Biochemist: Which surface of the target, fumarase D from Enterobacteriaceae, does this antibody Fv cover?

Target: MTNKAKQDEELYQEMCRVVGKVVLEMRDLGQEPKHVVIAGLLRTSLANKNIKRSELTTQAMERVVKALAPTQ

Starting Fv: VH: QVQLVQSGAEVKKPGASVKVSCKASGYTFQDFGLSWVRQAPGQGIEWMGWIFTFFGLANYAQKVQGRVTMTTDRSTSTAYMDLRSLRSDDTAVYYCARGGSSGRKIRKNNNGDQVWGQGTTVTVSS VL: DVVMTQSPLSLPVTLGQPASISCRSSQSPDKNDGNTNLNWFQQRPGQSPRRLIYKGSDRESGVPDRFSGSGSGTDFTLKISRVEAEDVGFYYCMQIYDLHYTFGGGTKVEIK

Computed backbone of the complex, before any changes:
């Protein structure tokens, strides 16, 4: 497995983790996890400079937003 | 044994701030969001907001928007609610709560039942 | 702003008799799994609130089947088929709409 292929797999796994976390947290709060709402919540979280997260998680969140709301 | 243990009672003057803590134990903190509510003496329940513990994203009730900040510290499994510019009508018992979750039985240490903190009395008086 | 109106505000009930609490909303709640996202909470004297009913009619684990929720649109009802002494306390409806929670004003259930 190449370094690029390993990096791509790590990013894909993190994207799945991001989607899973947001869906489960929304369900626990009684919210329906509609894809447009998920994209909006993640975009709002990304815009908050006070929230620290790894570069991998940030990239994954950005990719999930694009996947769920491609018109932007 | 899933628990939410809140900080102790506070007495404040108008214009001050209060920060209530909510320490979680018995489950994986970042797997559940948290809600904050309050209840003034002899009154009903009022929602303050909720926070996604993994994403650090909070959403606040309009009545307290601009005066409240909800945060988390994953390393101590603790949530915080900071209410500023206190007024006498902020006198209440403040609760943190974790909602229940179906389908989490795969993670044996994650109880699916709803959990409430014991409440924190905040008194605002001159 | 969503307004939730409960009635009655006070409900004295004889043990073993039914009780009915009404909740009306200015805004139809969001759906959750195709069901109206309307909840009912109980708060016994001196205790934290606990959820009894979610998604309009689903009972939480450990909630007796004498509690039932019904309704649609903007009108909702909590029924207790046979009131027991442990049912004394306050009851609140709560809806979820556009990521916001709104509680009703509460109904006090007491044994007369």
């Amino acid at each position: 497995m190449t370094n690029k292929a390993k990096q791509d797999e790590e990013l894909y796994q993190e994207m799945c983790r991001v989607v899973g976390k947001v869906v489960l947290e929304m369900r626990d709060l009684g919210q329906e996890p509609k894809h447009v709402v998920i994209a909006g919540l993640l975009r709002t979280s990304l815009a908050n400079k006070n929230i620290k997260r790894s570069e991998l998680t940030t990239q994954a969140m950005e990719r999930v937003v694009k996947a769920l709301a491609p018109t932007q | 044994q899933v628990q939410l243990v809140q900080s102790g009672a506070e007495v404040k003057k108008p214009g001050a701030s209060v920060k209530v803590s909510c320490k979680a134990s018995g489950y994986t903190f970042q797997d559940f969001g948290l809600s904050w509510v309050r209840q003034a003496p002899g009154q009903g329940i009022e929602w303050m907001g909720w926070i996604f513990t993994f994403f650090g994203l909070a959403n606040y009730a309009q009545k307290v928007q601009g005066r409240v900040t909800m945060t988390t510290d994953r390393s101590t499994s603790t949530a915080y609610m900071d209410l500023r510019s206190l007024r006498s009508d902020d006198t209440a018992v403040y609760y943190c709560a974790r909602g229940g979750s179906s389908g989490r039985k795969i993670r044996k240490n994650n109880n699916g039942d709803q959990v409430w903190g014991q409440g924190t009395t905040v008194t605002v008086s001159s | 702003d969503v307004v939730m109106t409960q009635s009655p505000l006070s409900l004295p009930v004889t043990l073993g008799q039914p009780a009915s609490i009404s909740c009306r909303s200015s805004q139809s709640p969001d759906k959750n799994d195709g069901n109206t996202n309307l909840n009912w909470f109980q708060q016994r004297p001196g205790q934290s609130p606990r959820r009894l009913i979610y998604k309009g009619s689903d009972r939480e684990s450990g909630v007796p089947d004498r509690f039932s929720g019904s309704g649609s649109g903007t009108d909702f009802t909590l029924k207790i088929s046979r009131v027991e002494a442990e049912d004394v306390g306050f009851y609140y409806c709560m809806q979820i709409y556009d990521l916001h929670y709104t509680f009703g004003g509460g109904t006090k259930v007491e044994i007369k």

Structural biologist: A patch of helices and adjoining loops, part hydrophobic and part charged. All structures and outcomes here are predicted, not measured, and real binding may differ. Numbering is sequential along each chain; antibody residues are marked heavy or light, and the rest are the target's.

Biochemist: Each trial mutates the parent, the best design so far. What comes of heavy Leu57Ile, heavy Gly100Arg and light Tyr101Phe?

Structural biologist: They look neutral together, so the parent stays. Heavy Ile57 keeps Leu41 and trades Thr44 for Ser45. Light Phe101 rests against Leu29 but lacks the hydroxyl that bonded to its backbone. Heavy Arg100, like the glycine, only grazes Asp28. The pose also shifts, blurring individual effects.

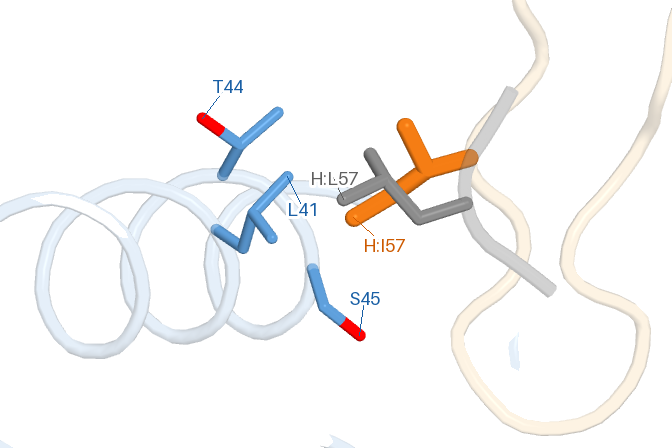
Heavy Leu57Ile near Leu41, Thr44 and Ser45, with the old side chain gray, the new orange and target residues blue. Dashes in these pictures mark polar contacts in a single prediction; the text follows the consensus of the predictions, so the two can differ.

Biochemist: And light Leu99Ser?

Structural biologist: That is expected to hurt. Serine replaces leucine's packing against Gln31 with a hydrogen bond, while heavy Thr53 and heavy Phe54 lose bonds to Glu25. Nonpolar bulk seems more useful here.

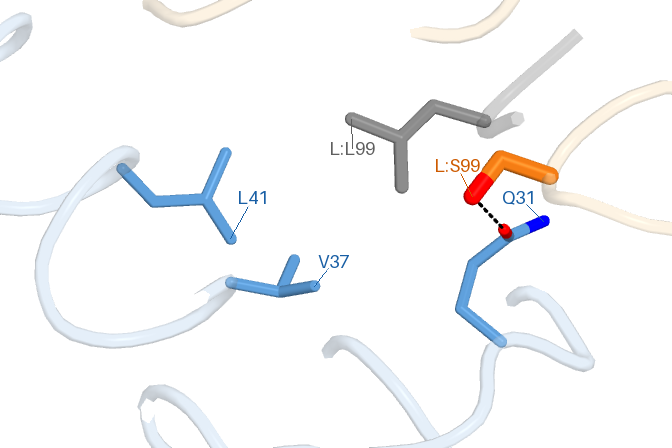
Light Leu99Ser with target Gln31, Val37 and Leu41.

Biochemist: What about heavy Phe52Met?

Structural biologist: It is expected to help, and joins the parent. The ring contacted Val22, Glu25, Met26, Leu29 and Leu41; methionine keeps Val22 and Glu25, and heavy Phe55 gains a backbone hydrogen bond to Arg53. Perhaps a flexible side chain lets the loop settle better.

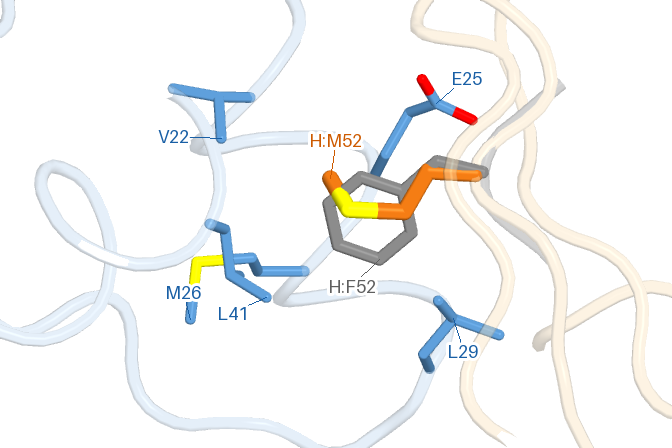
Heavy Phe52Met among target Val22, Glu25, Met26, Leu29 and Leu41.

Biochemist: Light Asn37Leu with light Tyr101Asp?

Structural biologist: The pair is expected to hurt badly. Light Asn37 hydrogen-bonded to the backbone of Gly30, and light Tyr101 to that of Leu29. Both bonds vanish: leucine has no polar tip, and aspartate is probably too short.

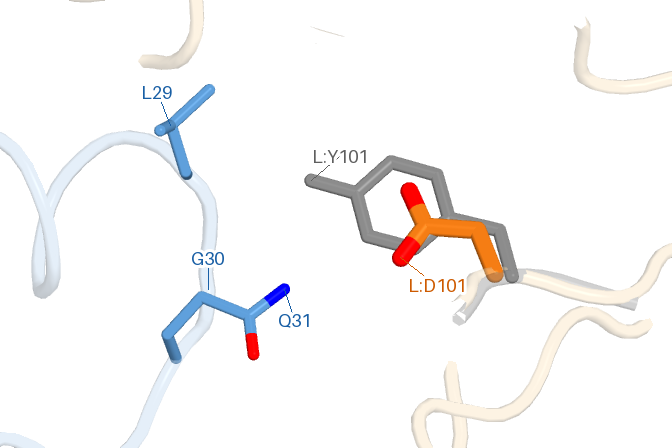
Light Tyr101Asp beside target Leu29, Gly30 and Gln31.

Biochemist: How does light Lys31Asn fare?

Structural biologist: It is predicted to hurt. Lysine only brushed Glu32, and asparagine makes no lasting contact. Some heavy-chain contacts with Glu25 and Asp28 disappear, for no obvious local reason.

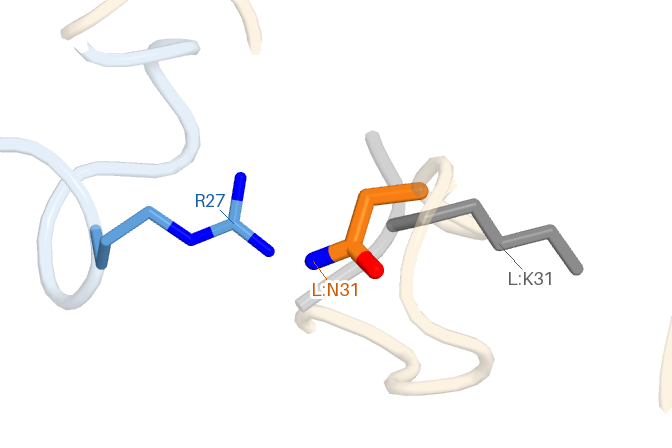
Light Lys31Asn near target Arg27, with the old binder overlaid on the new pose.

Biochemist: Heavy Phe32Trp, heavy Ile51Leu and heavy Gly100Arg?

Structural biologist: Expect these to hurt. Tryptophan lies against Asp28 as phenylalanine did, and heavy position 51 stays peripheral. Arginine loses the glycine's backbone bond with Asp28, and heavy Gly33 loses its bond to Glu25. No single mutation can be blamed.

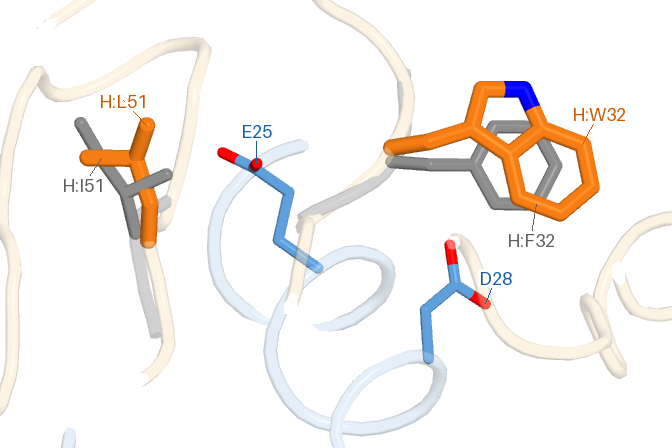
Heavy Phe32Trp and heavy Ile51Leu with target Glu25 and Asp28.

Biochemist: What of heavy Arg104Ile plus light Tyr101Lys?

Structural biologist: This trial is also expected to hurt. Isoleucine skims Arg27 and Asp28, where the parent's arginine held no stable contact. Lysine gives up tyrosine's bond to the Leu29 backbone, plausibly the greater cost.

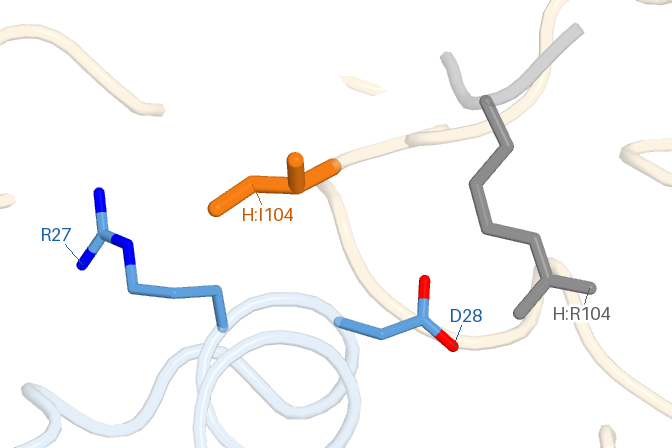
Heavy Arg104Ile near target Arg27 and Asp28, with the old binder overlaid on the new pose.

Biochemist: Heavy Gln30His, heavy Ser101Lys and light Tyr101Arg?

Structural biologist: Together they should hurt severely. The heavy positions lose only faint contacts, while light Arg101 fails to keep the Leu29 bond. Suspicion again falls on losing the tyrosine, though that mutation isn't isolated.

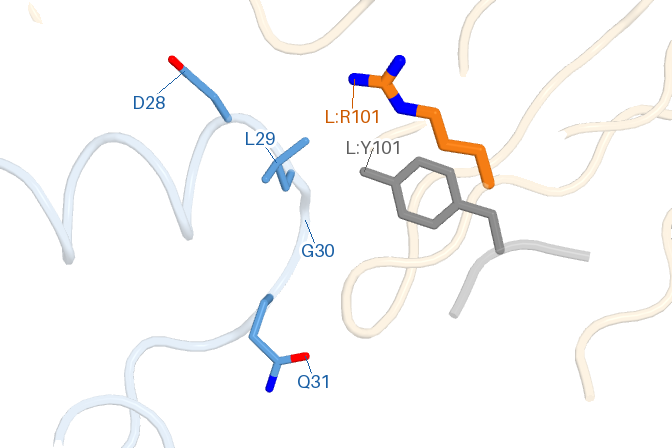
Light Tyr101Arg with target Asp28, Leu29, Gly30 and Gln31.

Biochemist: And heavy Gly56Val?

Structural biologist: Little difference is expected, so glycine stays. Valine turns a glancing contact with Ile51 into real packing, without evident benefit.

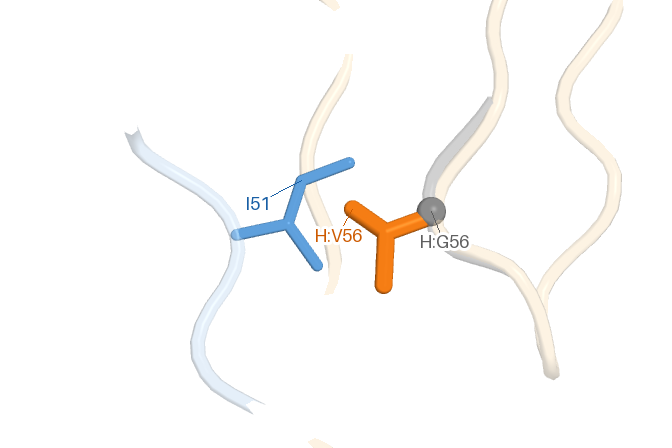
Heavy Gly56Val beside target Ile51.

Biochemist: What does light Leu99Asp do?

Structural biologist: It is expected to hurt greatly. Aspartate still meets Gln31, but the backbone bond to it goes, as does heavy Phe55's bond to Arg53. Taken with serine, this suggests the site disfavors small polar residues, especially a charged one that is costly to strip of water.

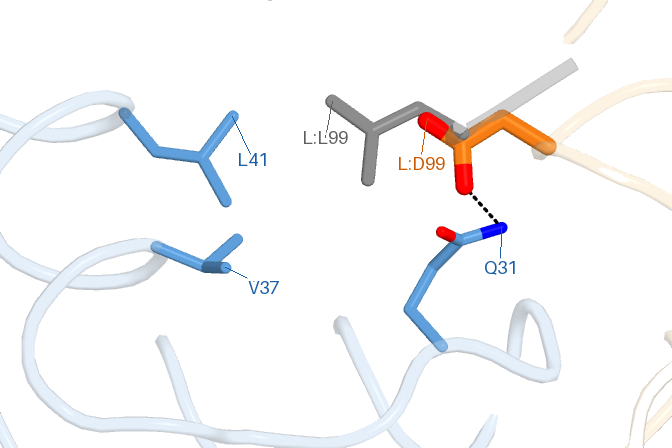
Light Leu99Asp with target Gln31, Val37 and Leu41.

Biochemist: Light Lys31Arg with light Ile96Thr?

Structural biologist: The prediction is that they hurt. Threonine exchanges packing against Gly30 for hydrogen bonds with Gly30 and Gln31. However, arginine sits near the similarly positive Lys34, and light Asn32 loses its bonds to Arg27 and Gly30. Repulsion may contribute.

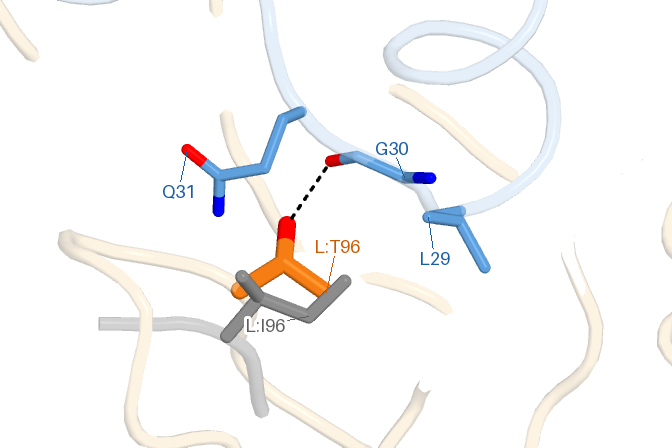
Light Ile96Thr by target Leu29, Gly30 and Gln31.

Biochemist: How about heavy Gly33Arg and heavy Phe54Leu?

Structural biologist: They are expected to hurt. Arginine gains a salt bridge with Glu25 and leans on Leu29, and leucine still covers Arg17 and Lys21. Yet both positions lose backbone bonds to Glu25 and the pose moves, possibly to accommodate arginine's bulk.

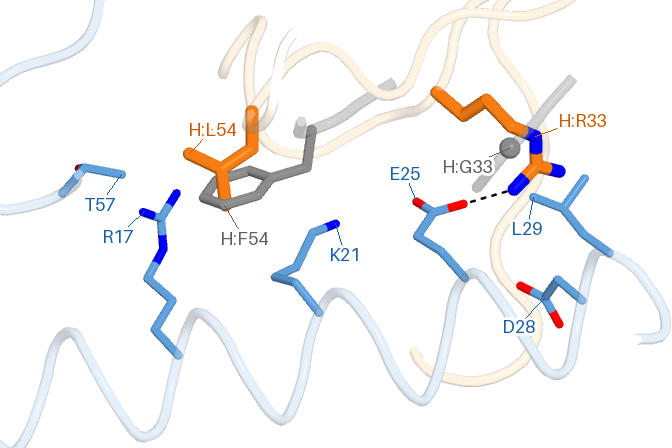
Heavy Gly33Arg and heavy Phe54Leu with target Arg17, Lys21, Glu25 and Leu29.

Biochemist: Light Asn32Ser and light Asp33Asn?

Structural biologist: That combination should hurt. Serine drops the hydrogen bonds to Arg27 and Gly30. Neutralizing light Asp33 relieves a like-charge approach to Glu32 but removes the salt bridge with Arg27.

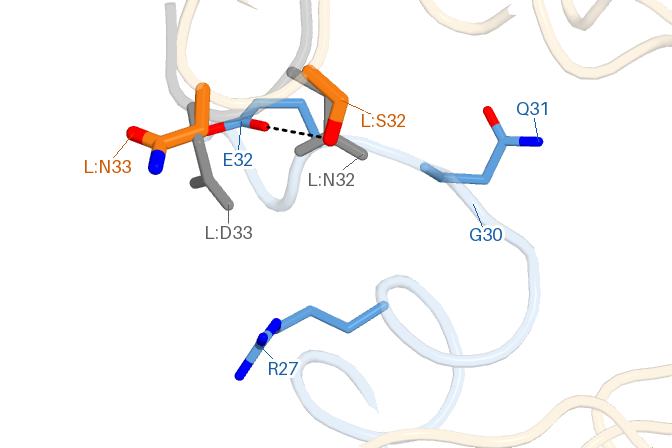
Light Asn32Ser and light Asp33Asn near target Arg27, Gly30, Gln31 and Glu32.

Biochemist: And heavy Leu57Val with light Asn32Ser?

Structural biologist: These are expected to help, and both enter the parent. The smaller valine retains Leu41, Thr44 and Ser45. Serine sheds the same bonds as before, while light Lys31 settles against Glu32. The contacts don't readily explain the gain, but it hints that the previous trial suffered from losing the salt bridge.

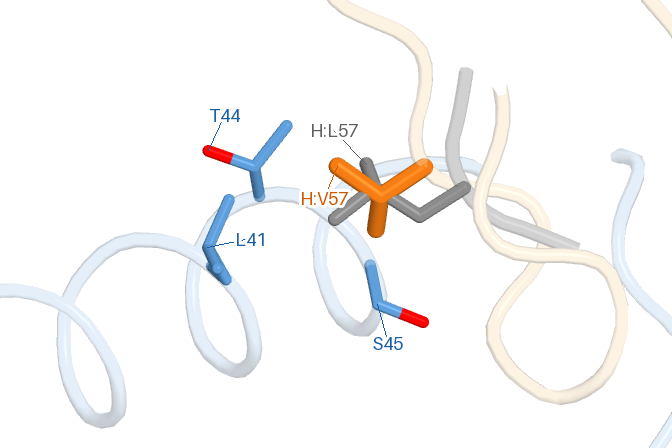
Heavy Leu57Val with target Leu41, Thr44 and Ser45.

Biochemist: Heavy Gly33Ala, light Asn35Asp and light Asn37Leu?

Structural biologist: The set is expected to help and is carried forward. Alanine nestles against Glu25 and Leu29, which glycine hardly reached, and restores this position's backbone bond to Glu25. A methyl may fit where arginine seemed too large. Light position 35 stays marginal to Arg27, and light Leu37 loses the Gly30 bond. The credit can't be divided.

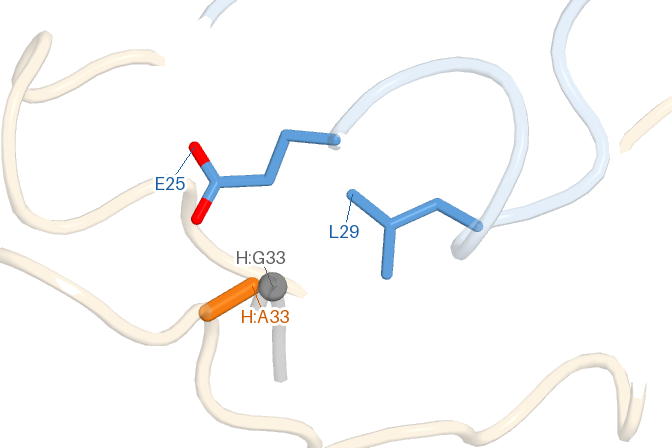
Heavy Gly33Ala beside target Glu25 and Leu29.

Biochemist: Which design is best overall?

Structural biologist: That one, predicted to be far better than the start. It carries heavy Gly33Ala, Phe52Met and Leu57Val, and light Asn32Ser, Asn35Asp and Asn37Leu.

Final Fv: VH: QVQLVQSGAEVKKPGASVKVSCKASGYTFQDFALSWVRQAPGQGIEWMGWIMTFFGVANYAQKVQGRVTMTTDRSTSTAYMDLRSLRSDDTAVYYCARGGSSGRKIRKNNNGDQVWGQGTTVTVSS VL: DVVMTQSPLSLPVTLGQPASISCRSSQSPDKSDGDTLLNWFQQRPGQSPRRLIYKGSDRESGVPDRFSGSGSGTDFTLKISRVEAEDVGFYYCMQIYDLHYTFGGGTKVEIK

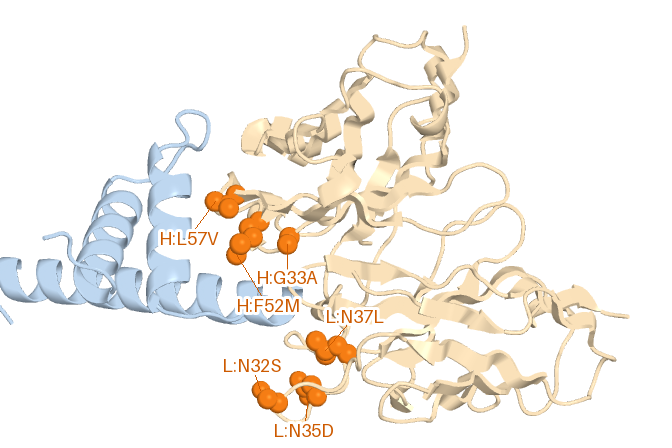
The final complex, with the target pale blue, the binder pale orange and mutated side chains as orange spheres.

Biochemist: So what does this target want?

Structural biologist: The predictions favor a hydrophobic heavy-chain patch over the helices: flexible Met52 and compact Ala33 against Glu25 and Leu29, Val57 against Leu41, and aromatic Trp50, Phe54 and Phe55 alongside. Of these, only the methionine's benefit is isolated. Acidic heavy Asp31 and light Asp33 pair with Lys21 and Arg27, nonpolar light Leu99 covers Gln31, and light Tyr101 reaches the Leu29 backbone.

They disfavor small polar residues at light 99 and asparagine at light 31. Judging from combined mutations, they also disfavor charge at light 101, arginine at heavy 33 and losing the acid at light 33.